# Nanobody variants against a Bacillota short-chain dehydrogenase

The target is a short-chain dehydrogenase from Bacillota: MAKHEFGIMQNNPASEERFDSYEPQKYNCISIDDDFIEPIMTELQSMDCYWHTLQRAEKGLAYCGITLIPPESMELFISILLLQNKEEYFQLICMANQARENKKYLIHFGI

The starting nanobody, numbered sequentially along its chain: EVQLLESGGGEVQPGGSLRLSCAASGFTFSSSLMSWYRQAPGKQREWVSVIDTFSVMGYAESVKGRFTISRDNAKNTLYLQMSSLRAEDTAVYYCAKWDLPNGRTAIYYWGQGTLVTVKP

Structure prediction before any mutation:
Amino acid sequence: MAKHEFGIMQNNPASEERFDSYEPQKYNCISIDDDFIEPIMTELQSMDCYWHTLQRAEKGLAYCGITLIPPESMELFISILLLQNKEEYFQLICMANQARENKKYLIHFGI
Amino acid sequence: EVQLLESGGGEVQPGGSLRLSCAASGFTFSSSLMSWYRQAPGKQREWVSVIDTFSVMGYAESVKGRFTISRDNAKNTLYLQMSSLRAEDTAVYYCAKWDLPNGRTAIYYWGQGTLVTVKP
């Protein structure tokens, strides 16, 4: 089963820093099945993100890459997840709330 | 230590209303994702409703339009206003808090529950 990984970045990325390695344990990531991410990819394109580096601004998640989700986008991220009305998103919502409260980025590793 | 104390349960006729409360202590309530769950006799626990720190609310399809979750951060209290109650709403209702204490593993905290009985 394909899975996405999400973790809170304890140190926010530097503007020149690049993230290319699949290393979810480094960020204590939680896993969520692609069955819960793929159907909402279109909705997620409403939020500002960065793919692999803060120098590449994009919308939404890099489905097969690495996404950096800034704290400024966390409120919208949480709202999209909550509107699905599914308990399967609650672990991720809790993580996103913690990241937003502490002004941290989330890192996402796609499938 | 996290403590969650549910109250407000009781017996009610079909179509009736009840308001459940959950008094919270031992954590920063205003920064926490809060939810209600219920468990009918012999059934698995099921999610009922959730409210985030911005008061964005979610509901299970079975209760949407009939139940309203709310929070009072000044009183560290979570509420569930239940209306148009049906026999299938009979259950022990639990207030729950989500936590990620090690950044990796989600942990639920919940209390001992409050019984809601909707008489046939």

All structures and changes in binding described here are computed predictions, not measurements.

## Leu33Asp and Tyr59Arg

Here Leu33Asp and Tyr59Arg lower predicted binding, so the starting design remains the baseline. Leu33 in CDR1 rests against target Ile93, and Tyr59 in CDR2 makes a backbone hydrogen bond to target Asn85. The candidate has no reliable pose. Burying a carboxylate beside isoleucine is a plausible cost, though the mutations are not separated.

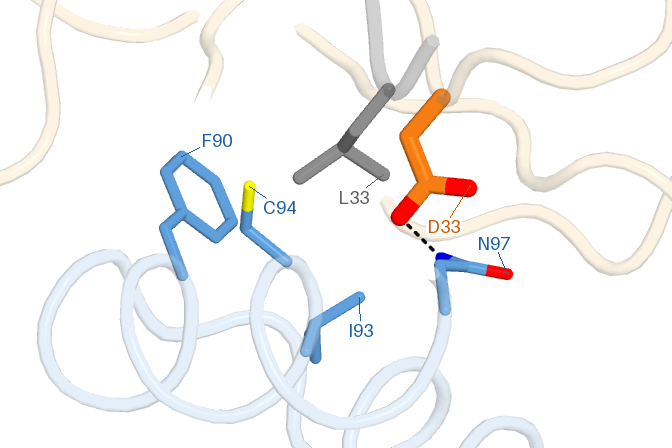
Leu33Asp near target Phe90, Ile93, Cys94 and Asn97, with the old side chain gray, the new one orange and target residues blue. Dashes in these pictures mark polar contacts in a single prediction; the discussion ignores those that don't recur across predictions.

## Thr53Pro

The Thr53Pro mutant is predicted to bind far more avidly than the baseline, and replaces it. This CDR2 position trades a hydrogen bond to target Arg100 for light contact with Asn97 and Arg100. Elsewhere, binder Ser31 settles against target Glu101, Leu33 reaches target Asn97, and Asn102 gains a backbone hydrogen bond to target Asn28, while binder Tyr37 and Trp98 lose contacts with Glu87 and Gln91, respectively. Proline restricts the backbone and may favor a loop shape that seats its neighbors better.

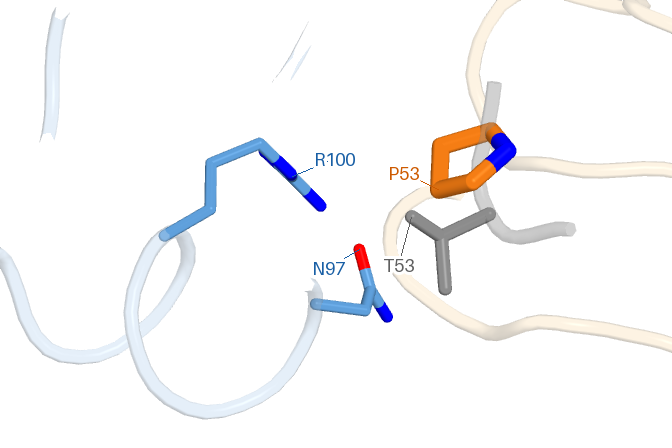
Thr53Pro beside target Asn97 and Arg100.

## Ser31Gly and Val56Pro

Carrying Ser31Gly and Val56Pro, the binder is expected to bind far worse than the baseline. Ser31 in CDR1 hydrogen-bonds to target Glu101, and Val56 in CDR2 covers target Ser79, Leu82 and Leu83. No dependable complex emerges for the candidate. Glycine removes the hydroxyl, and proline may distort CDR2.

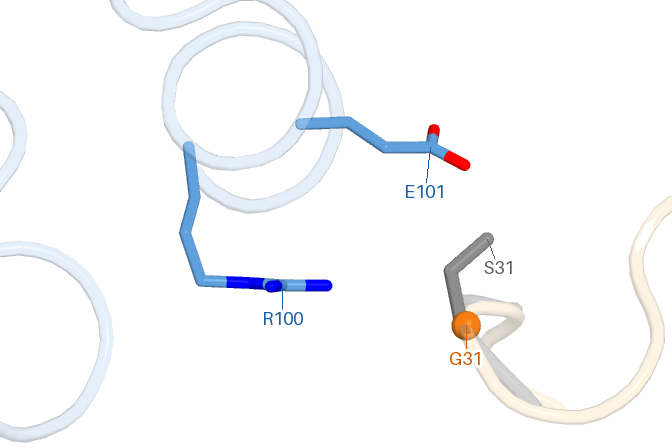
Ser31Gly near target Arg100 and Glu101, with the variant laid onto the earlier design's pose.

## Asn102Tyr, Gly103Trp and Thr105Pro

Once Asn102Tyr, Gly103Trp and Thr105Pro enter CDR3, the modelled binder holds the target much more loosely. In the baseline, Asn102 makes a backbone hydrogen bond to target Asn28, while Gly103 and Thr105 only graze the surface. The candidate cannot be placed with confidence; large rings and a backbone restraint may together be more than this loop accommodates.

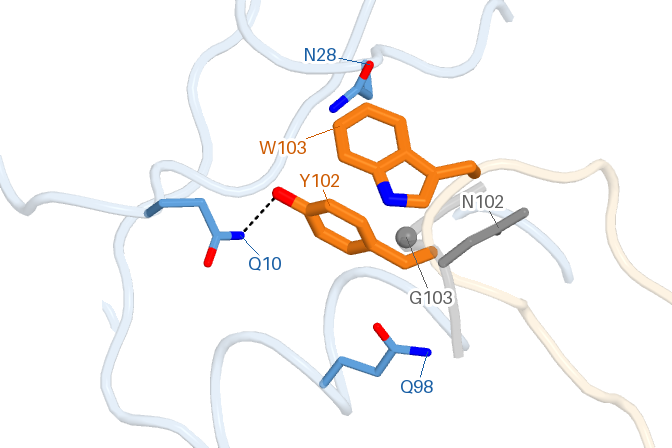
Asn102Tyr and Gly103Trp with target Gln10, Asn28 and Gln98.

## Leu33Tyr, Phe54Gly and Pro101Asn

Here Leu33Tyr, Phe54Gly and Pro101Asn sharply lower predicted binding. Leu33 fits against target Ile93, Cys94 and Asn97, and Phe54 in CDR2 lies on target Glu75 and Arg100; Pro101 in CDR3 has no lasting contact. The new pose is uncertain, but crowding at 33 and removal of the ring at 54 are both reasonable suspects.

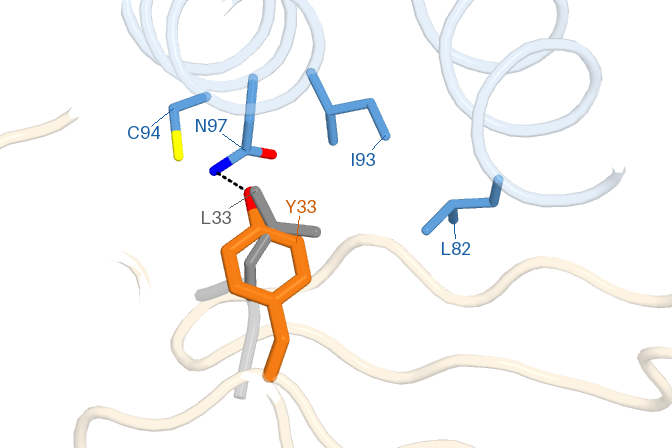
Leu33Tyr among target Leu82, Ile93, Cys94 and Asn97.

## Leu33Phe, Asp52Ser and Pro53Ala

The Leu33Phe, Asp52Ser and Pro53Ala mutant is predicted to bind far less avidly than the baseline. Phe33 keeps target Ile93 and Asn97 but loses Cys94. In CDR2, Asp52 lies against target Ile78 and Leu82, whereas the shorter serine only brushes Leu82. Ala53 lacks proline's restraint, and binder Asn102 loses its bond to target Asn28. Any of these changes may contribute.

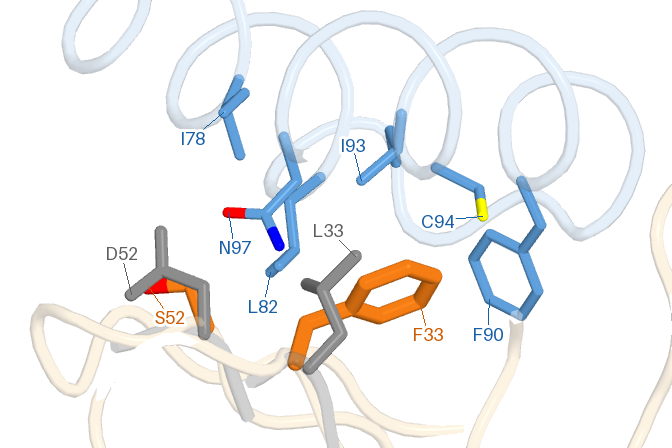
Leu33Phe and Asp52Ser with target Ile78, Leu82, Ile93, Cys94 and Asn97.

## Phe54Arg, Gly58Arg and Arg104Met

Carrying Phe54Arg, Gly58Arg and Arg104Met, the binder is expected to bind worse than the baseline. It also docks differently. Arg54 forms a salt bridge with target Asp48, and Arg58 in CDR2 meets target Glu43, Ser46, Leu76 and Ile80. In CDR3, Met104 lies on target Phe90 and Cys94, abandoning arginine's hydrogen bonds to Asn28 and Gln91. The new contacts apparently fail to repay the loss of the old arrangement.

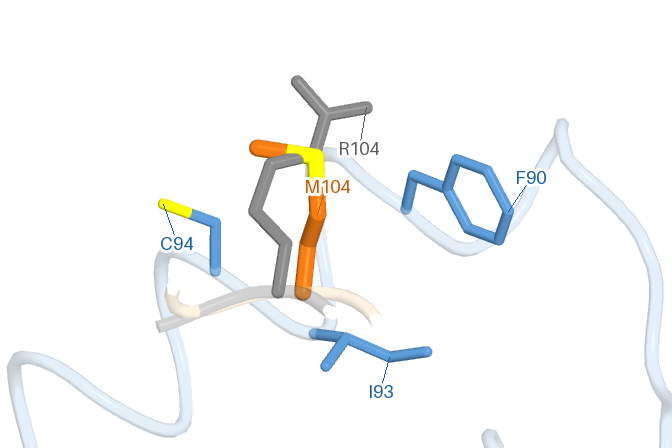
Arg104Met near target Phe90, Ile93 and Cys94, with the old binder laid onto the new pose.

## Pro53Gln

Once Pro53Gln is introduced, the modelled binder holds the target much more loosely. Glutamine skims target Asn97 and Arg100 just as proline does, but binder Ser31 loses hydrogen bonds to target Asn97 and Glu101, even as Trp98 regains target Gln91. This single mutation supports the inference that proline acts through loop shape.

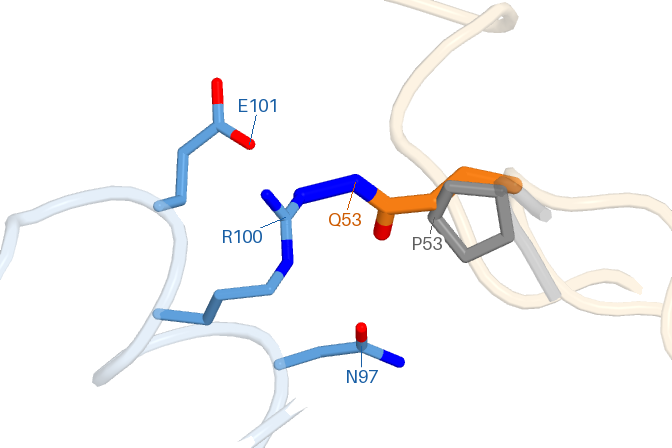
Pro53Gln beside target Asn97, Arg100 and Glu101.

## Leu33Phe and Phe54Tyr

Here Leu33Phe and Phe54Tyr greatly lower predicted binding, and no trustworthy pose remains. One mutation puts a ring where leucine meets target Ile93, Cys94 and Asn97; the other adds a hydroxyl to the ring lying on target Glu75 and Arg100. Aromatic residues at 33 repeatedly accompany large losses, suggesting limited room, although none is tested alone.

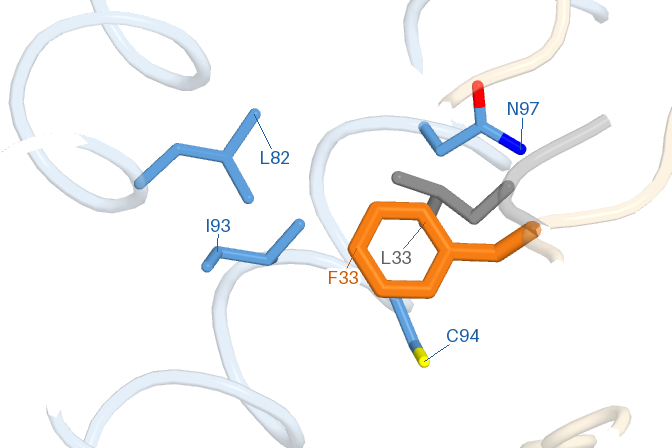
Leu33Phe among target Leu82, Ile93, Cys94 and Asn97.

## Met57Thr and Pro101Val

The Met57Thr and Pro101Val mutant is predicted to bind more avidly and becomes the baseline. In CDR2, Met57 grazes target Leu82, Leu83 and Asn85, and threonine grazes only Leu83. Neither residue at 101 has a persistent contact, yet neighboring Leu100 now reaches target Gln98. Replacing proline may let CDR3 settle closer, but the mutated residues' own contacts do not explain the gain.

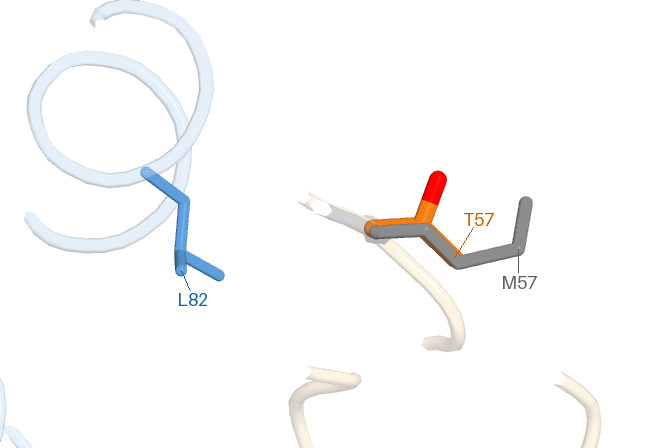
Met57Thr beside target Leu82.

## Val56Asn and Gly103Val

Carrying Val56Asn and Gly103Val, the binder is expected to bind far worse than the baseline. Polar Asn56 keeps only faint contact with target Ser79 and Leu82, and probably suits this leucine-rich patch poorly. Val103 presses on target Asn28, while binder Ser31 and Leu100 lose backbone hydrogen bonds to target Arg100 and Gln98, respectively.

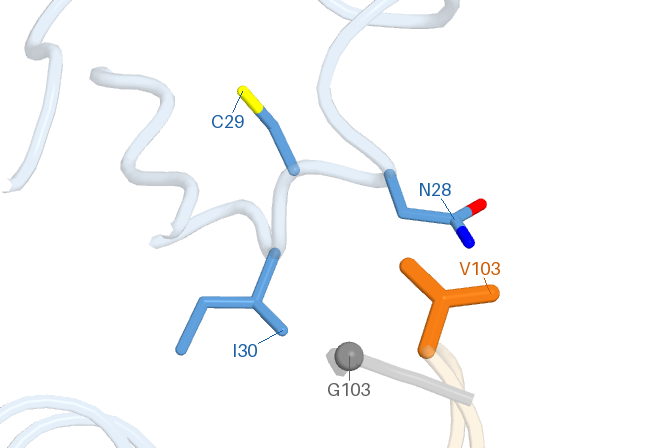
Gly103Val near target Asn28, Cys29 and Ile30, with the old binder laid onto the new pose.

## Asp52Glu, Tyr59Arg and Arg104Tyr

Once Asp52Glu, Tyr59Arg and Arg104Tyr are in place, the modelled binder holds the target much more loosely. Glu52 and Arg59 preserve their predecessors' contacts, but Tyr104 lies against target Asn28 without arginine's hydrogen bond to it. Binder Pro53 also loses its packing against target Arg100, and Val56 against target Ser79 and Leu82. The longer glutamate may nudge CDR2 out of position.

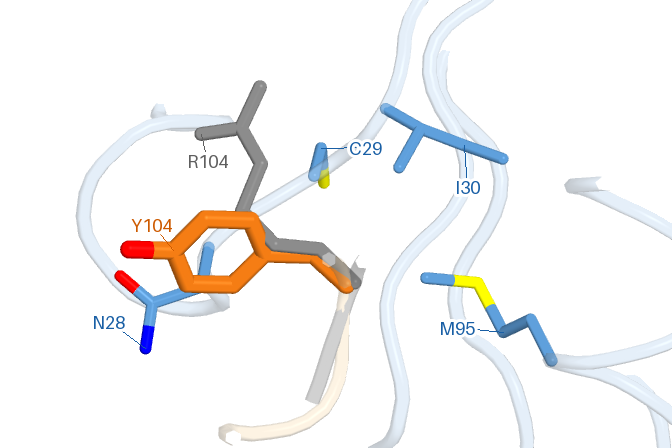
Arg104Tyr with target Asn28, Cys29, Ile30 and Met95.

## Pro53Asp, Phe54Lys and Trp98Ser

Here Pro53Asp, Phe54Lys and Trp98Ser steeply lower predicted binding. In the baseline, Pro53 and Phe54 lean on target Arg100, and Trp98 in CDR3 covers target Phe90 and Cys94. The candidate finds no convincing pose, plausibly because charged or small polar residues cannot replace the packing surfaces of these rings.

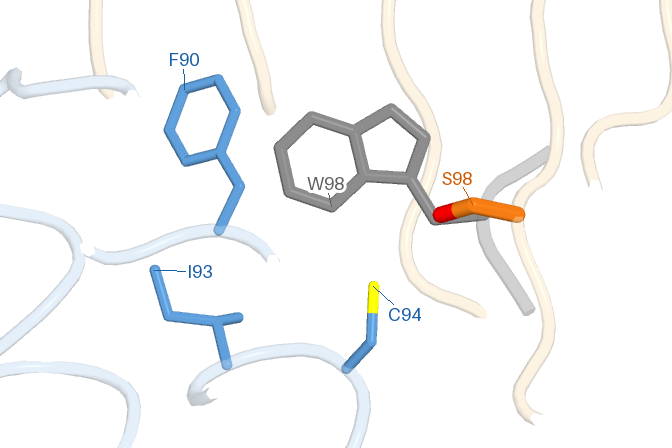
Trp98Ser near target Phe90, Ile93 and Cys94, with the variant laid onto the earlier design's pose.

## Leu100Val and Thr105Val

The Leu100Val and Thr105Val mutant is predicted to bind far less avidly than the baseline. Shortening CDR3 residue 100 forfeits target Met95 and the backbone hydrogen bond to target Gln98. Val105 makes firmer contact with target Gln91, but binder Arg104 loses its hydrogen bond to target Asn28. Reach at 100 seems to matter.

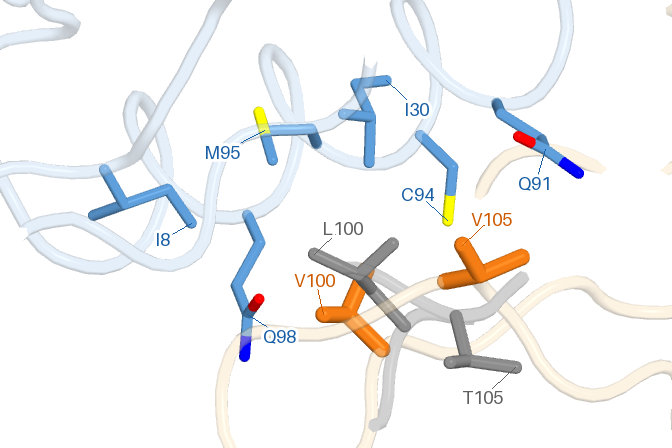
Leu100Val and Thr105Val with target Gln91, Cys94, Met95 and Gln98.

## Ser32Thr and Tyr59Asn

Carrying Ser32Thr and Tyr59Asn, the binder is expected to bind far worse than the baseline. Local contacts do not explain this: CDR1 residue 32 still brushes target Asn97, and residue 59 keeps its backbone bond to target Asn85. Elsewhere, binder Leu33 loses target Cys94 and Asn97, and Ser31 its bond to target Arg100. Binder Tyr37 and Val50 gain contacts, suggesting a small shift at CDR1's expense.

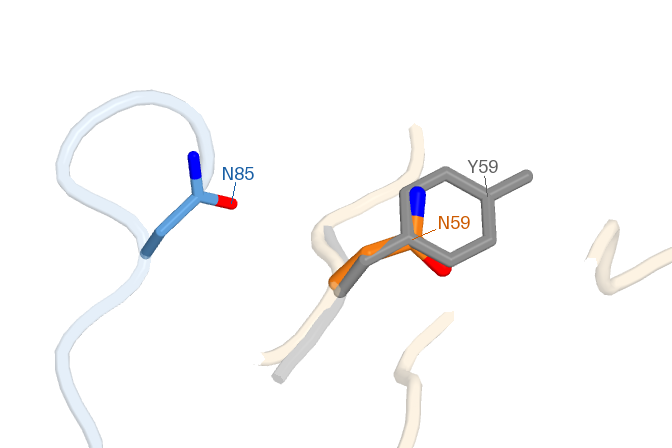
Tyr59Asn beside target Asn85.

## Thr57Met, Leu100Met and Ala106Ile

Once Thr57Met, Leu100Met and Ala106Ile are introduced, the modelled binder holds the target more tightly and becomes the baseline. Met100 keeps leucine's contacts and adds target Gln91. Also in CDR3, Ile106 fits against target Phe90, Gln91 and Cys94, a surface alanine scarcely reaches. The restored Met57 remains peripheral. Fuller coverage of this target helix is the likely benefit, though no one mutation can be credited.

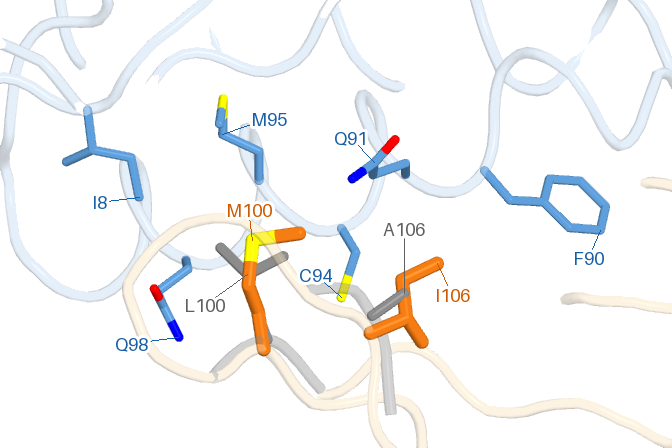
Leu100Met and Ala106Ile with target Phe90, Gln91, Cys94, Met95 and Gln98.

## Ser31Ile and Leu33Gln

Here Ser31Ile and Leu33Gln lower predicted binding. Ile31 still touches target Glu101 but has no hydroxyl to bond with it, and the backbone bond to target Arg100 also goes. Gln33 gains a hydrogen bond to the backbone of target Ile93 while losing Cys94, an exchange that apparently does not compensate.

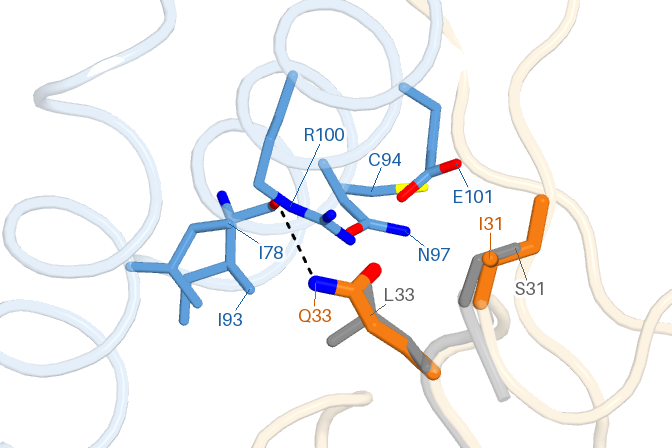
Leu33Gln and Ser31Ile with target Ile93, Cys94, Asn97, Arg100 and Glu101.

## Ser31Thr, Asn102Ile and Gly103Tyr

The Ser31Thr, Asn102Ile and Gly103Tyr mutant is predicted to bind about as well as the baseline, which is retained. Threonine preserves serine's hydroxyl and all its contacts. Ile102 and Tyr103 have no stable partners, so residue 102's bond to target Asn28 disappears. Binder Met100 loses packing against target Gln91, Cys94 and Met95, but Val101 takes up Gln91 and Cys94, and Trp98 adds target Ile93, perhaps balancing the losses.

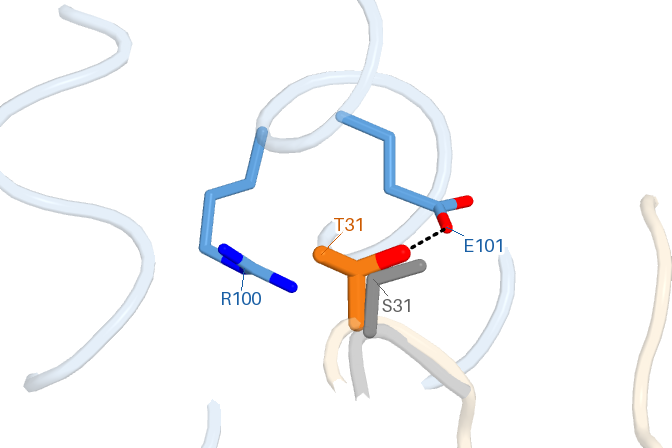
Ser31Thr beside target Arg100 and Glu101.

## Thr53Pro, Leu100Met, Pro101Val and Ala106Ile together

The best design of the series carries these four mutations. It has a confidently modelled interface and is predicted to bind far better than the start.

Its sequence: EVQLLESGGGEVQPGGSLRLSCAASGFTFSSSLMSWYRQAPGKQREWVSVIDPFSVMGYAESVKGRFTISRDNAKNTLYLQMSSLRAEDTAVYYCAKWDMVNGRTIIYYWGQGTLVTVKP

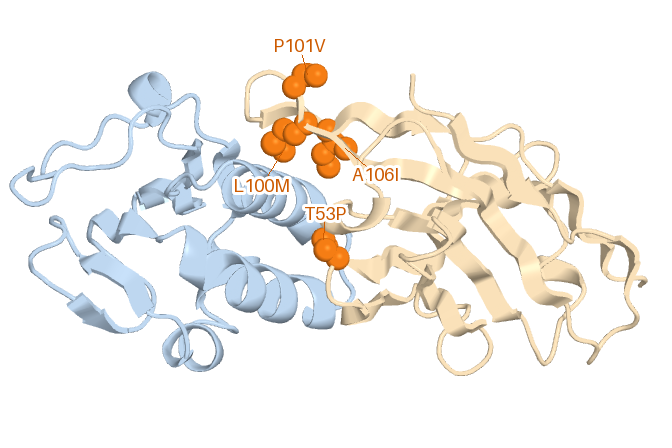
The whole final complex, with the target pale blue, the binder pale orange and side chains that differ from the start as orange spheres.

The predictions favor a binder that covers the target's helical surface from Phe90 to Glu101. On the binder, that means leucine at 33, tryptophan at 98, a long nonpolar side chain at 100 and isoleucine at 106, with serine or threonine at 31 to hydrogen-bond to target Glu101. Framework Trp47, never varied, also rests on target Phe90, while binder Arg104 ties CDR3 to target Asn28 and Cys29.

In CDR2, the best-isolated preference is proline at 53. Around it, the predictions favor Asp52 and Val56 against target Leu82 and its neighbors, Phe54 against target Glu75 and Arg100, and Tyr59 beside target Asn85.

They disfavor aromatic or polar residues at binder position 33, loss of the hydroxyl at 31, removal of the rings at 54, 59 or 98, replacement of Val56 or Arg104, and shortening at 100. These cautions come from combined mutations, so each is less certain than the preference for Pro53.